Side-chain choices in a minibinder against a Flavobacteriaceae cAMP-binding protein

The surface that the binder covers runs across the target's beta strands and connecting loops and onto neighboring helices, mixing nonpolar side chains with lysines and arginines. The target is a Flavobacteriaceae protein, or possibly one domain of it, annotated as "cAMP-binding proteins-catabolite gene activator and regulatory subunit of cAMP-dependent protein kinases". The binder has 64 residues, arranged as two helices joined by a long loop.

Target sequence: MGDPNFDFFKSKFHVSKDTYKILQSLALKRKLKSGEVLIKQGEKSKKIAFLVSGLMRAYSTLESGKQITKNIFRPISFVGGFSSIIKDKPSHLCYEALVDALVFEVNFDEFSKICNTNIEVSNLYNRILEYVFIMYEKKQLATMALNGTERYLLLKK

Starting binder sequence: SKAAEKSDKDMKKEVKKHEKKADKAAEKFVKKNGDEVEPGAFQFIDYSEEEMDMLVIHALGLLN

Modelled complex:
Amino acid sequence: MGDPNFDFFKSKFHVSKDTYKILQSLALKRKLKSGEVLIKQGEKSKKIAFLVSGLMRAYSTLESGKQITKNIFRPISFVGGFSSIIKDKPSHLCYEALVDALVFEVNFDEFSKICNTNIEVSNLYNRILEYVFIMYEKKQLATMALNGTERYLLLKK
Amino acid sequence: SKAAEKSDKDMKKEVKKHEKKADKAAEKFVKKNGDEVEPGAFQFIDYSEEEMDMLVIHALGLLN
């Protein structure tokens, strides 16, 4: 089909078209300008965004005022603090667009309610969590094992 | 249909174009802000199984 977002979900999560349409019905299309913040550090947020163009980052601001970038998100990927959302806690990170970006935003509480009554949507959520967990493992291992020069060289791969 | 197949191919090319554009922007950001970017920030890097094994071994050694 001519929908690359569906192609991604079908390829990665084996989702049916009907199940994908349910996700589409929850999604809000948002255009973010460079520097625009999706989720502020300290904000209680239920936003999960699906990044389809542009570039985003998650960062924390230290007491010194120094900003440390924790994640860089490229298309196609999920943006948001799953841990903070699941725990119902304020975000530890600020999520912002580094260049003009296009996202499809979903409210997690609305998505979660559908999981309670639709097994195919619940299975989709499980597969998304598995995908995100694997990405988190890569982040943990790289952070523990690599130095700054090595991370730059891996970008060029 | 033939038209549907061409449209799908065109959309896949558009996705690749967005990814390449994002990679260039990421490289520019890192060059400017390198010391303020965590080593693990680039979750999208595909490590081979051998590379993952070596990262695990290295990380465990750092914990001990």

All structures here are computed, and every effect on binding is a prediction that no experiment has checked. Each variant is made from the best design so far, called the reference, and compared with it. The starting binder is the first reference.

1. Isoleucine in place of Glu36, in the binder's long loop, together with arginine in place of Leu55, in its second helix, is predicted to be damaging. In the reference, Glu36 rests against target Lys66 and shares a backbone hydrogen bond with target Thr69, while Leu55 only grazes target Ala145. The variant cannot be placed reliably on the target, so there are no new contacts to interpret, and neither substitution can be blamed alone. Both are set aside.

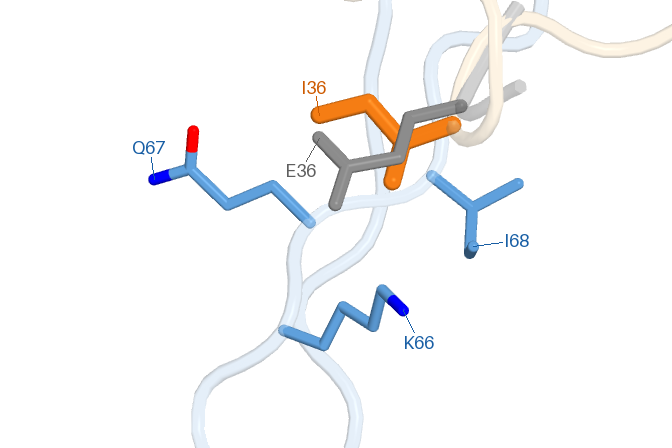
Isoleucine in place of binder Glu36 is shown near target Lys66, Gln67 and Ile68, with the old side chain gray, the new one orange and the target's residues blue. Only one of the repeated predictions is pictured each time, with dashes for its possible hydrogen bonds; the text counts only contacts that most of the models share.

2. With glutamine in place of Glu19, in the first helix, predicted affinity increases. The glutamate makes only marginal contact with target Arg74 and Pro75, whereas the glutamine lies against both and forms a hydrogen bond to the Pro75 backbone. An amide can donate a hydrogen bond to a backbone carbonyl and a charged carboxylate cannot, which may explain why the neutral residue is preferred even beside an arginine. Nearby, binder Val15 gains contact with target Ile76, and binder His18 with target Pro75. Gln19 is carried forward.

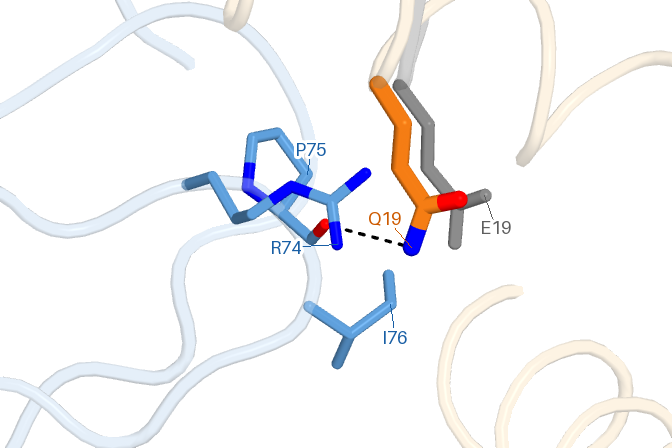
Glutamine in place of binder Glu19 is shown with target Arg74, Pro75 and Ile76.

3. Leucine in place of Met54, in the second helix, is predicted to be tolerated, with little change in affinity. The methionine has no consistent partner on the target at this stage. The leucine meets target Lys12, the binder shifts its position, and binder Leu62 reaches target Gln24. These added contacts bring no clear benefit, so the reference keeps Met54.

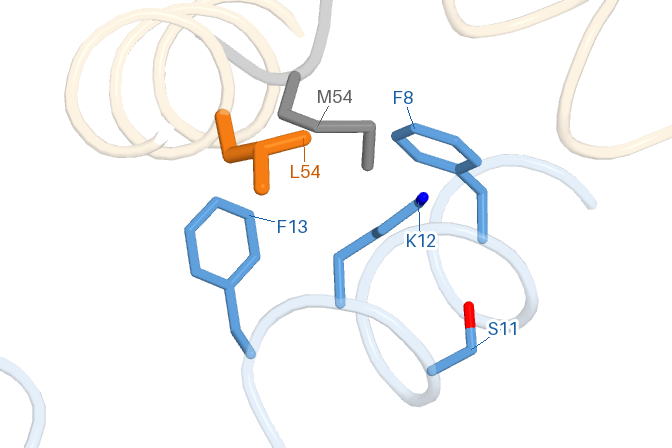
Leucine in place of binder Met54 appears alongside target Phe8, Ser11, Lys12 and Phe13.

4. Isoleucine in place of His58, also in the second helix, is expected to enhance affinity. The histidine makes no stable contact in the current reference, but the isoleucine settles against target Phe50 and Ile128. A branched hydrocarbon plausibly suits these nonpolar partners better than a polar ring, which is costly to remove from water. The binder also repositions: its Ile45 meets target Lys138 and Lys139, its Gln43 leaves Lys139 and hydrogen-bonds to target Thr143, and its Pro39 loses a backbone bond to that threonine. Part of the gain may therefore come from the new placement. Ile58 joins the reference.

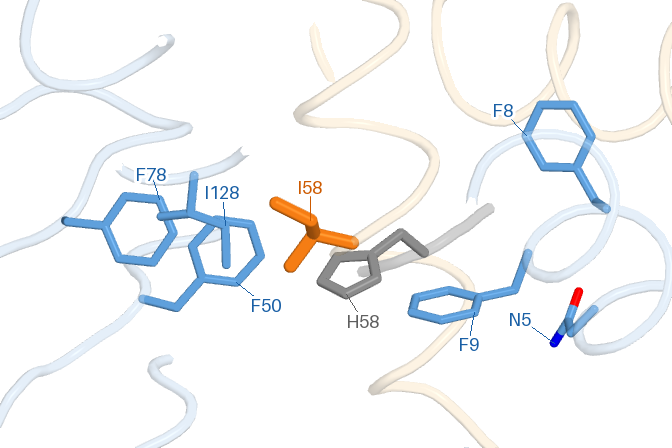
Isoleucine in place of binder His58 is drawn with target residues including Phe50, Phe78 and Ile128.

5. The variant with alanine in place of Asp8, early in the first helix, is predicted to bind more tightly. Both side chains touch target Phe8, so the likely difference is chemical, since a methyl group is a better neighbor for an aromatic ring than a partly buried negative charge. Elsewhere, binder Leu55 gains contact with target Phe50, while binder Met54, Leu60 and Asn64 lose interactions with target Arg127, Phe8 and Gln24, respectively. A design can thus improve while giving up contacts. Ala8 is kept.

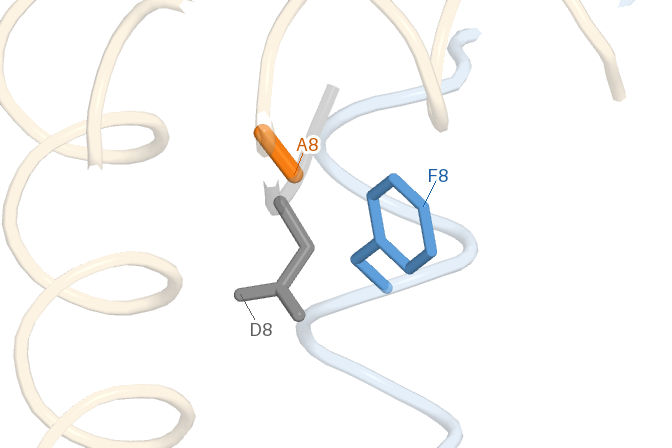
Alanine in place of binder Asp8 is shown beside target Phe8.

6. Valine in place of Leu55 leaves predicted affinity about the same. By now this second-helix leucine lies against target Phe50, Ile76 and Tyr131, and the shorter valine keeps the latter two. Other contacts are exchanged: binder Ser7 gains a hydrogen bond to target Asn5, for example, while binder Gly61 loses one to target Gln24. The gains and losses may roughly cancel, and Leu55 stays.

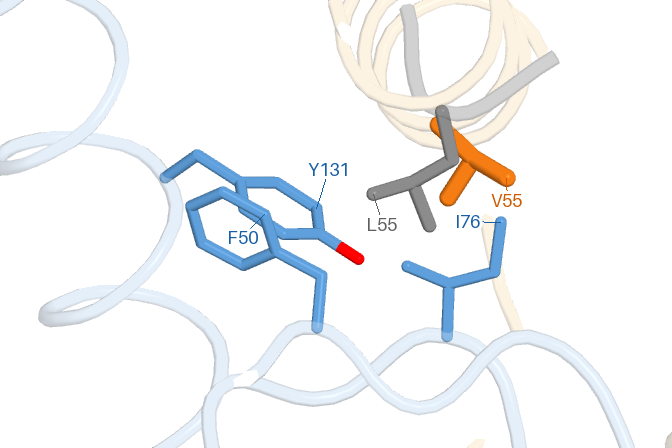
Valine in place of binder Leu55 appears with target Phe50, Ile76 and Tyr131.

7. Alanine in place of Phe29, in the first helix, is predicted to be severely damaging. The phenylalanine ring spans target Arg57, Thr69, Ile72 and Leu98, of which alanine reaches only Leu98. Binder Val37 also loses its contact with target Thr69. New salt bridges, from binder Asp35 to target Arg57 and from binder Glu36 to target Lys66, do not make up the difference, probably because charge pairs near solvent repay little of what a well-packed ring provides. The reference is unchanged.

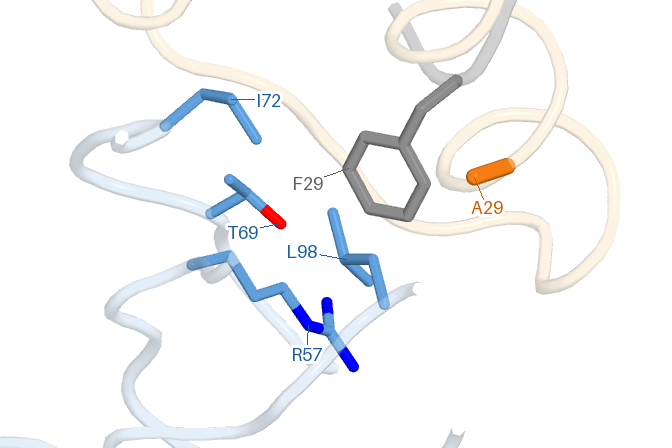
Alanine in place of binder Phe29 is shown with target Arg57, Thr69, Ile72 and Leu98.

8. With leucine in place of Phe29, predicted affinity decreases sharply. Although larger than alanine, leucine likewise retains only target Leu98 and misses Arg57, Thr69 and Ile72. Taken together, the two variants suggest that nonpolar character is insufficient here, and that the site calls for the reach and flat face of an aromatic ring. Phe29 remains.

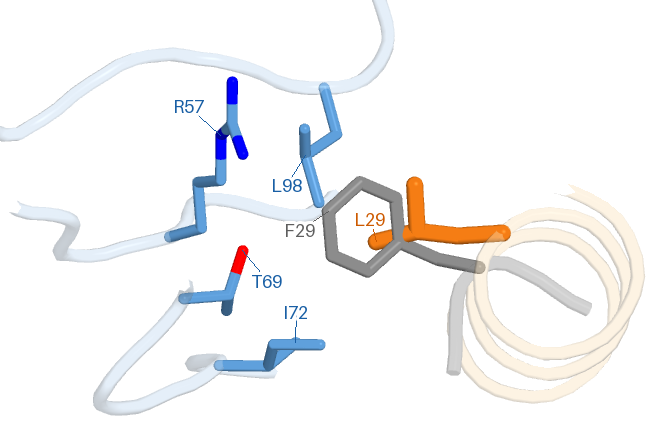
Leucine in place of binder Phe29 is drawn beside target Arg57, Thr69, Ile72 and Leu98.

9. Methionine in place of Gly61, near the end of the second helix, is predicted to be advantageous. Glycine offers only a backbone hydrogen bond to target Gln24. Methionine preserves that bond and adds packing against target Phe9, Tyr20, Leu23 and Gln24. Its long, flexible side chain appears to fill a largely nonpolar space that glycine leaves vacant, outweighing the loss of a backbone hydrogen bond from binder Ile45 to target Arg74. Met61 is carried forward.

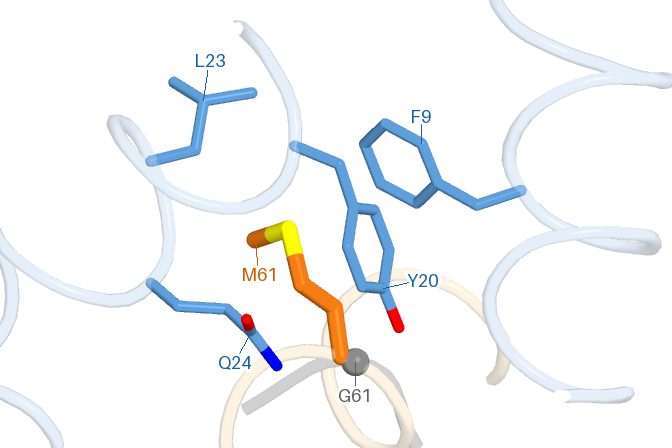
Methionine in place of binder Gly61 is shown among target Phe9, Tyr20, Leu23 and Gln24.

10. Tryptophan in place of Asp35, in the long loop, is expected to reduce affinity greatly. The aspartate has no lasting contact with the target, whereas the tryptophan lies on target Arg57 and Leu98. Both are already partners of binder Phe29, which now loses its contacts with target Arg57 and Thr69. The bulky indole seems to compete for that surface, gaining its own contacts at the expense of more valuable ones. The reference retains Asp35.

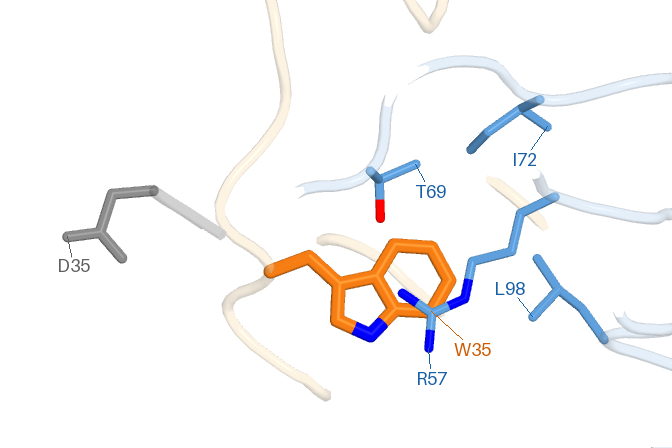
Tryptophan in place of binder Asp35 is shown with target Arg57, Thr69, Ile72 and Leu98, with the old binder superimposed on the new pose.

11. Serine in place of Asn64, the binder's C-terminal residue, is predicted to be neutral. The asparagine just brushes target Asn5 and Gln24, while the serine sits against Asn5 and hydrogen-bonds to Gln24. A hydrogen bond at a chain end may be worth little, because termini tend to be mobile and water competes for the same groups. The substitution is not adopted.

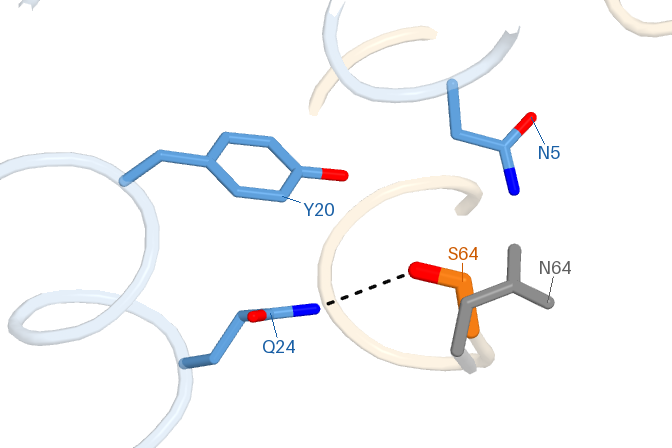
Serine in place of binder Asn64 appears near target Asn5, Tyr20 and Gln24.

12. Predicted affinity hardly changes with alanine in place of His18, in the first helix. Alanine touches target Ser53 and Pro75 just as histidine does, although binder Ala4 loses contact with target Phe8. This suggests that the useful packing comes from atoms close to the backbone and that the imidazole ring adds little. His18 stays in the reference.

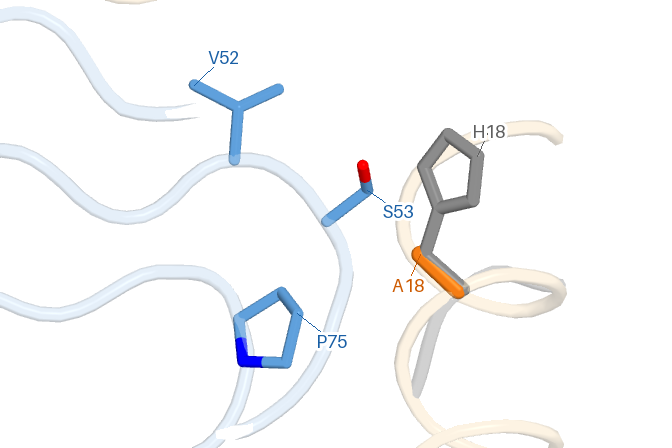
Alanine in place of binder His18 is drawn with target Val52, Ser53 and Pro75.

13. Leucine in place of Tyr47, in the long loop, is predicted to be tolerated, without a clear gain. The tyrosine hydrogen-bonds to the backbone of target Ile76 and leans on target Met135. Leucine gives up the bond, keeps Met135 and adds target Tyr131, while binder Phe44 picks up target Ile72. Extra packing may offset the missing polar interaction. The reference does not change.

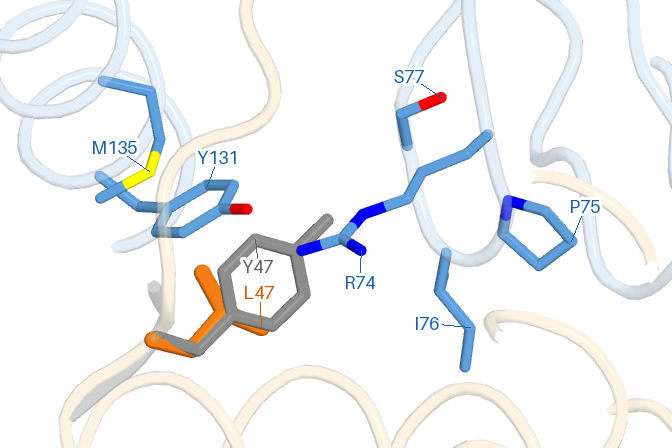
Leucine in place of binder Tyr47 is shown with target residues including Ile76, Tyr131 and Met135.

14. The variant with valine in place of Ile45, in the same loop, is predicted to bind about as tightly as the reference. Isoleucine lies across target Met135, Lys138 and Lys139. Valine retains only Lys138 but forms a backbone hydrogen bond to target Arg74, and binder Gln43 takes up contact with Lys139. The loop apparently adjusts to the smaller side chain. Ile45 is retained.

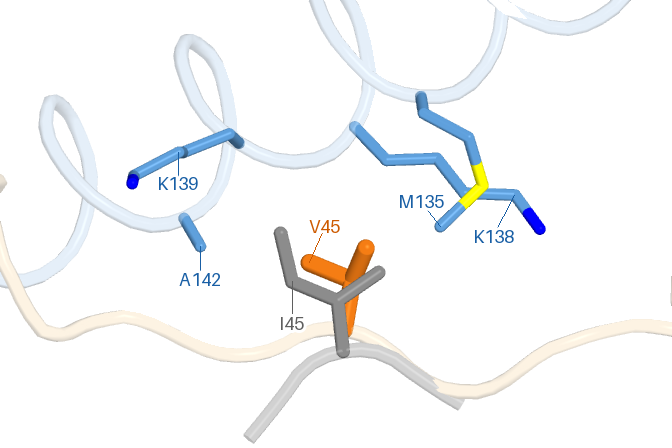
Valine in place of binder Ile45 appears with target Met135, Lys138, Lys139 and Ala142.

15. With lysine in place of Val15, in the first helix, the binder is predicted to bind more weakly. Both residues touch target Ile76 and no other contact changes, so the contacts alone do not explain the result. One possibility is the cost of holding a charged group beside a nonpolar side chain. Val15 remains.

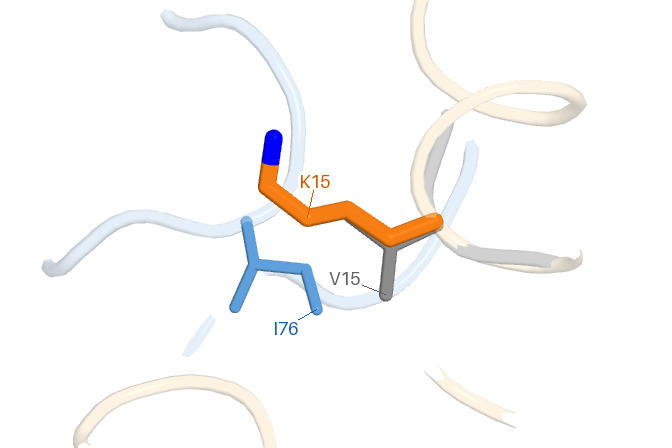
Lysine in place of binder Val15 is shown next to target Ile76.

16. Proline in place of Tyr47, in the loop, combined with glycine in place of Ile57, in the second helix, is expected to enhance affinity. Proline lacks the tyrosine's hydrogen bond to target Ile76 and only skims target Tyr131 and Met135. Glycine gives up the isoleucine's packing against target Phe8, Phe9, Lys12 and Phe13, keeping faint contact with the first two. Elsewhere, binder Phe44 replaces binder Phe42 against target Ile72, and binder Ala22 moves from target Pro75 to Arg74. These contacts do not account for the gain. Proline might stiffen the loop, or glycine might relieve crowding, but neither substitution is tested alone. Both are carried forward.

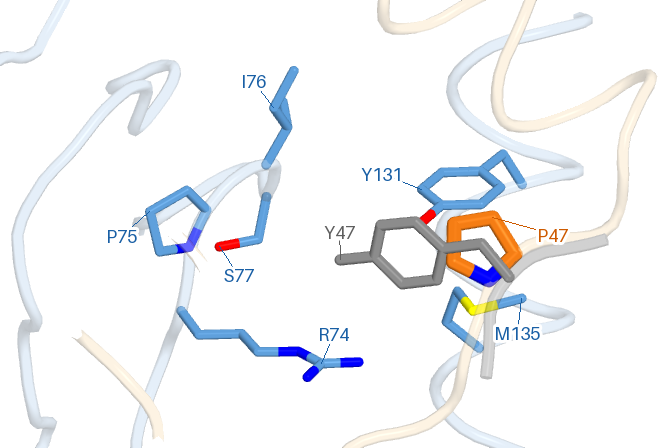
Proline in place of binder Tyr47 is drawn with target residues including Ile76, Tyr131 and Met135.

The best design overall is variant 16, which differs from the start by Ala8, Gln19, Pro47, Gly57, Ile58 and Met61. It is predicted to bind far more tightly than the starting binder, and its interface is modeled with confidence.

Final binder sequence: SKAAEKSAKDMKKEVKKHQKKADKAAEKFVKKNGDEVEPGAFQFIDPSEEEMDMLVGIALMLLN

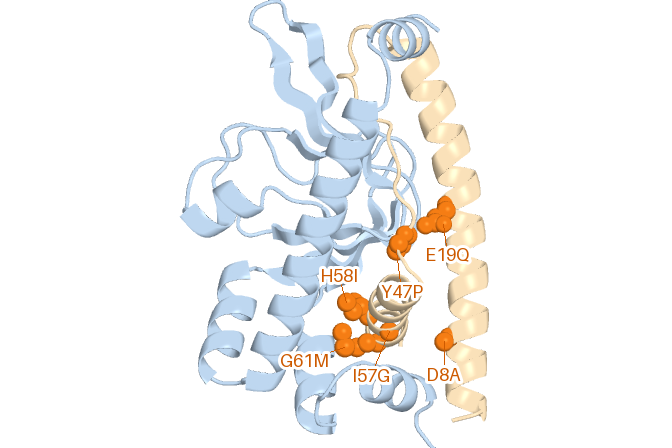
The whole final complex is shown with the target pale blue, the binder pale orange and the side chains that differ from the start as orange spheres.

On the target's strands, the predictions most clearly favor phenylalanine at binder position 29, covering target Arg57, Thr69, Ile72 and Leu98. Beside it, the modeled loop pairs its backbone with the target's, through binder Glu36 and Glu38 at target Thr69 and binder Ala41 at target Ile72. Acidic side chains meet the basic parts of the surface, binder Asp23 and Asp46 at target Arg74 and binder Glu38 at target Lys70, although no variant tests these salt bridges directly.

On the second helix, the predictions favor nonpolar side chains: isoleucine at 58 against target Phe50 and Ile128, and methionine at 61 against target Phe9, Tyr20 and Leu23. On the first helix, they favor a small uncharged residue at 8 facing target Phe8, valine over lysine at 15 facing target Ile76, and an amide at 19 that can bond to the backbone of target Pro75. Binder positions 18, 45, 47, 54, 55 and 64 each tolerate the single substitution tried, while Pro47 and Gly57 are supported only as a pair. The predictions argue against shrinking binder Phe29, crowding it with a bulky residue at 35, or placing charge against the target's nonpolar side chains.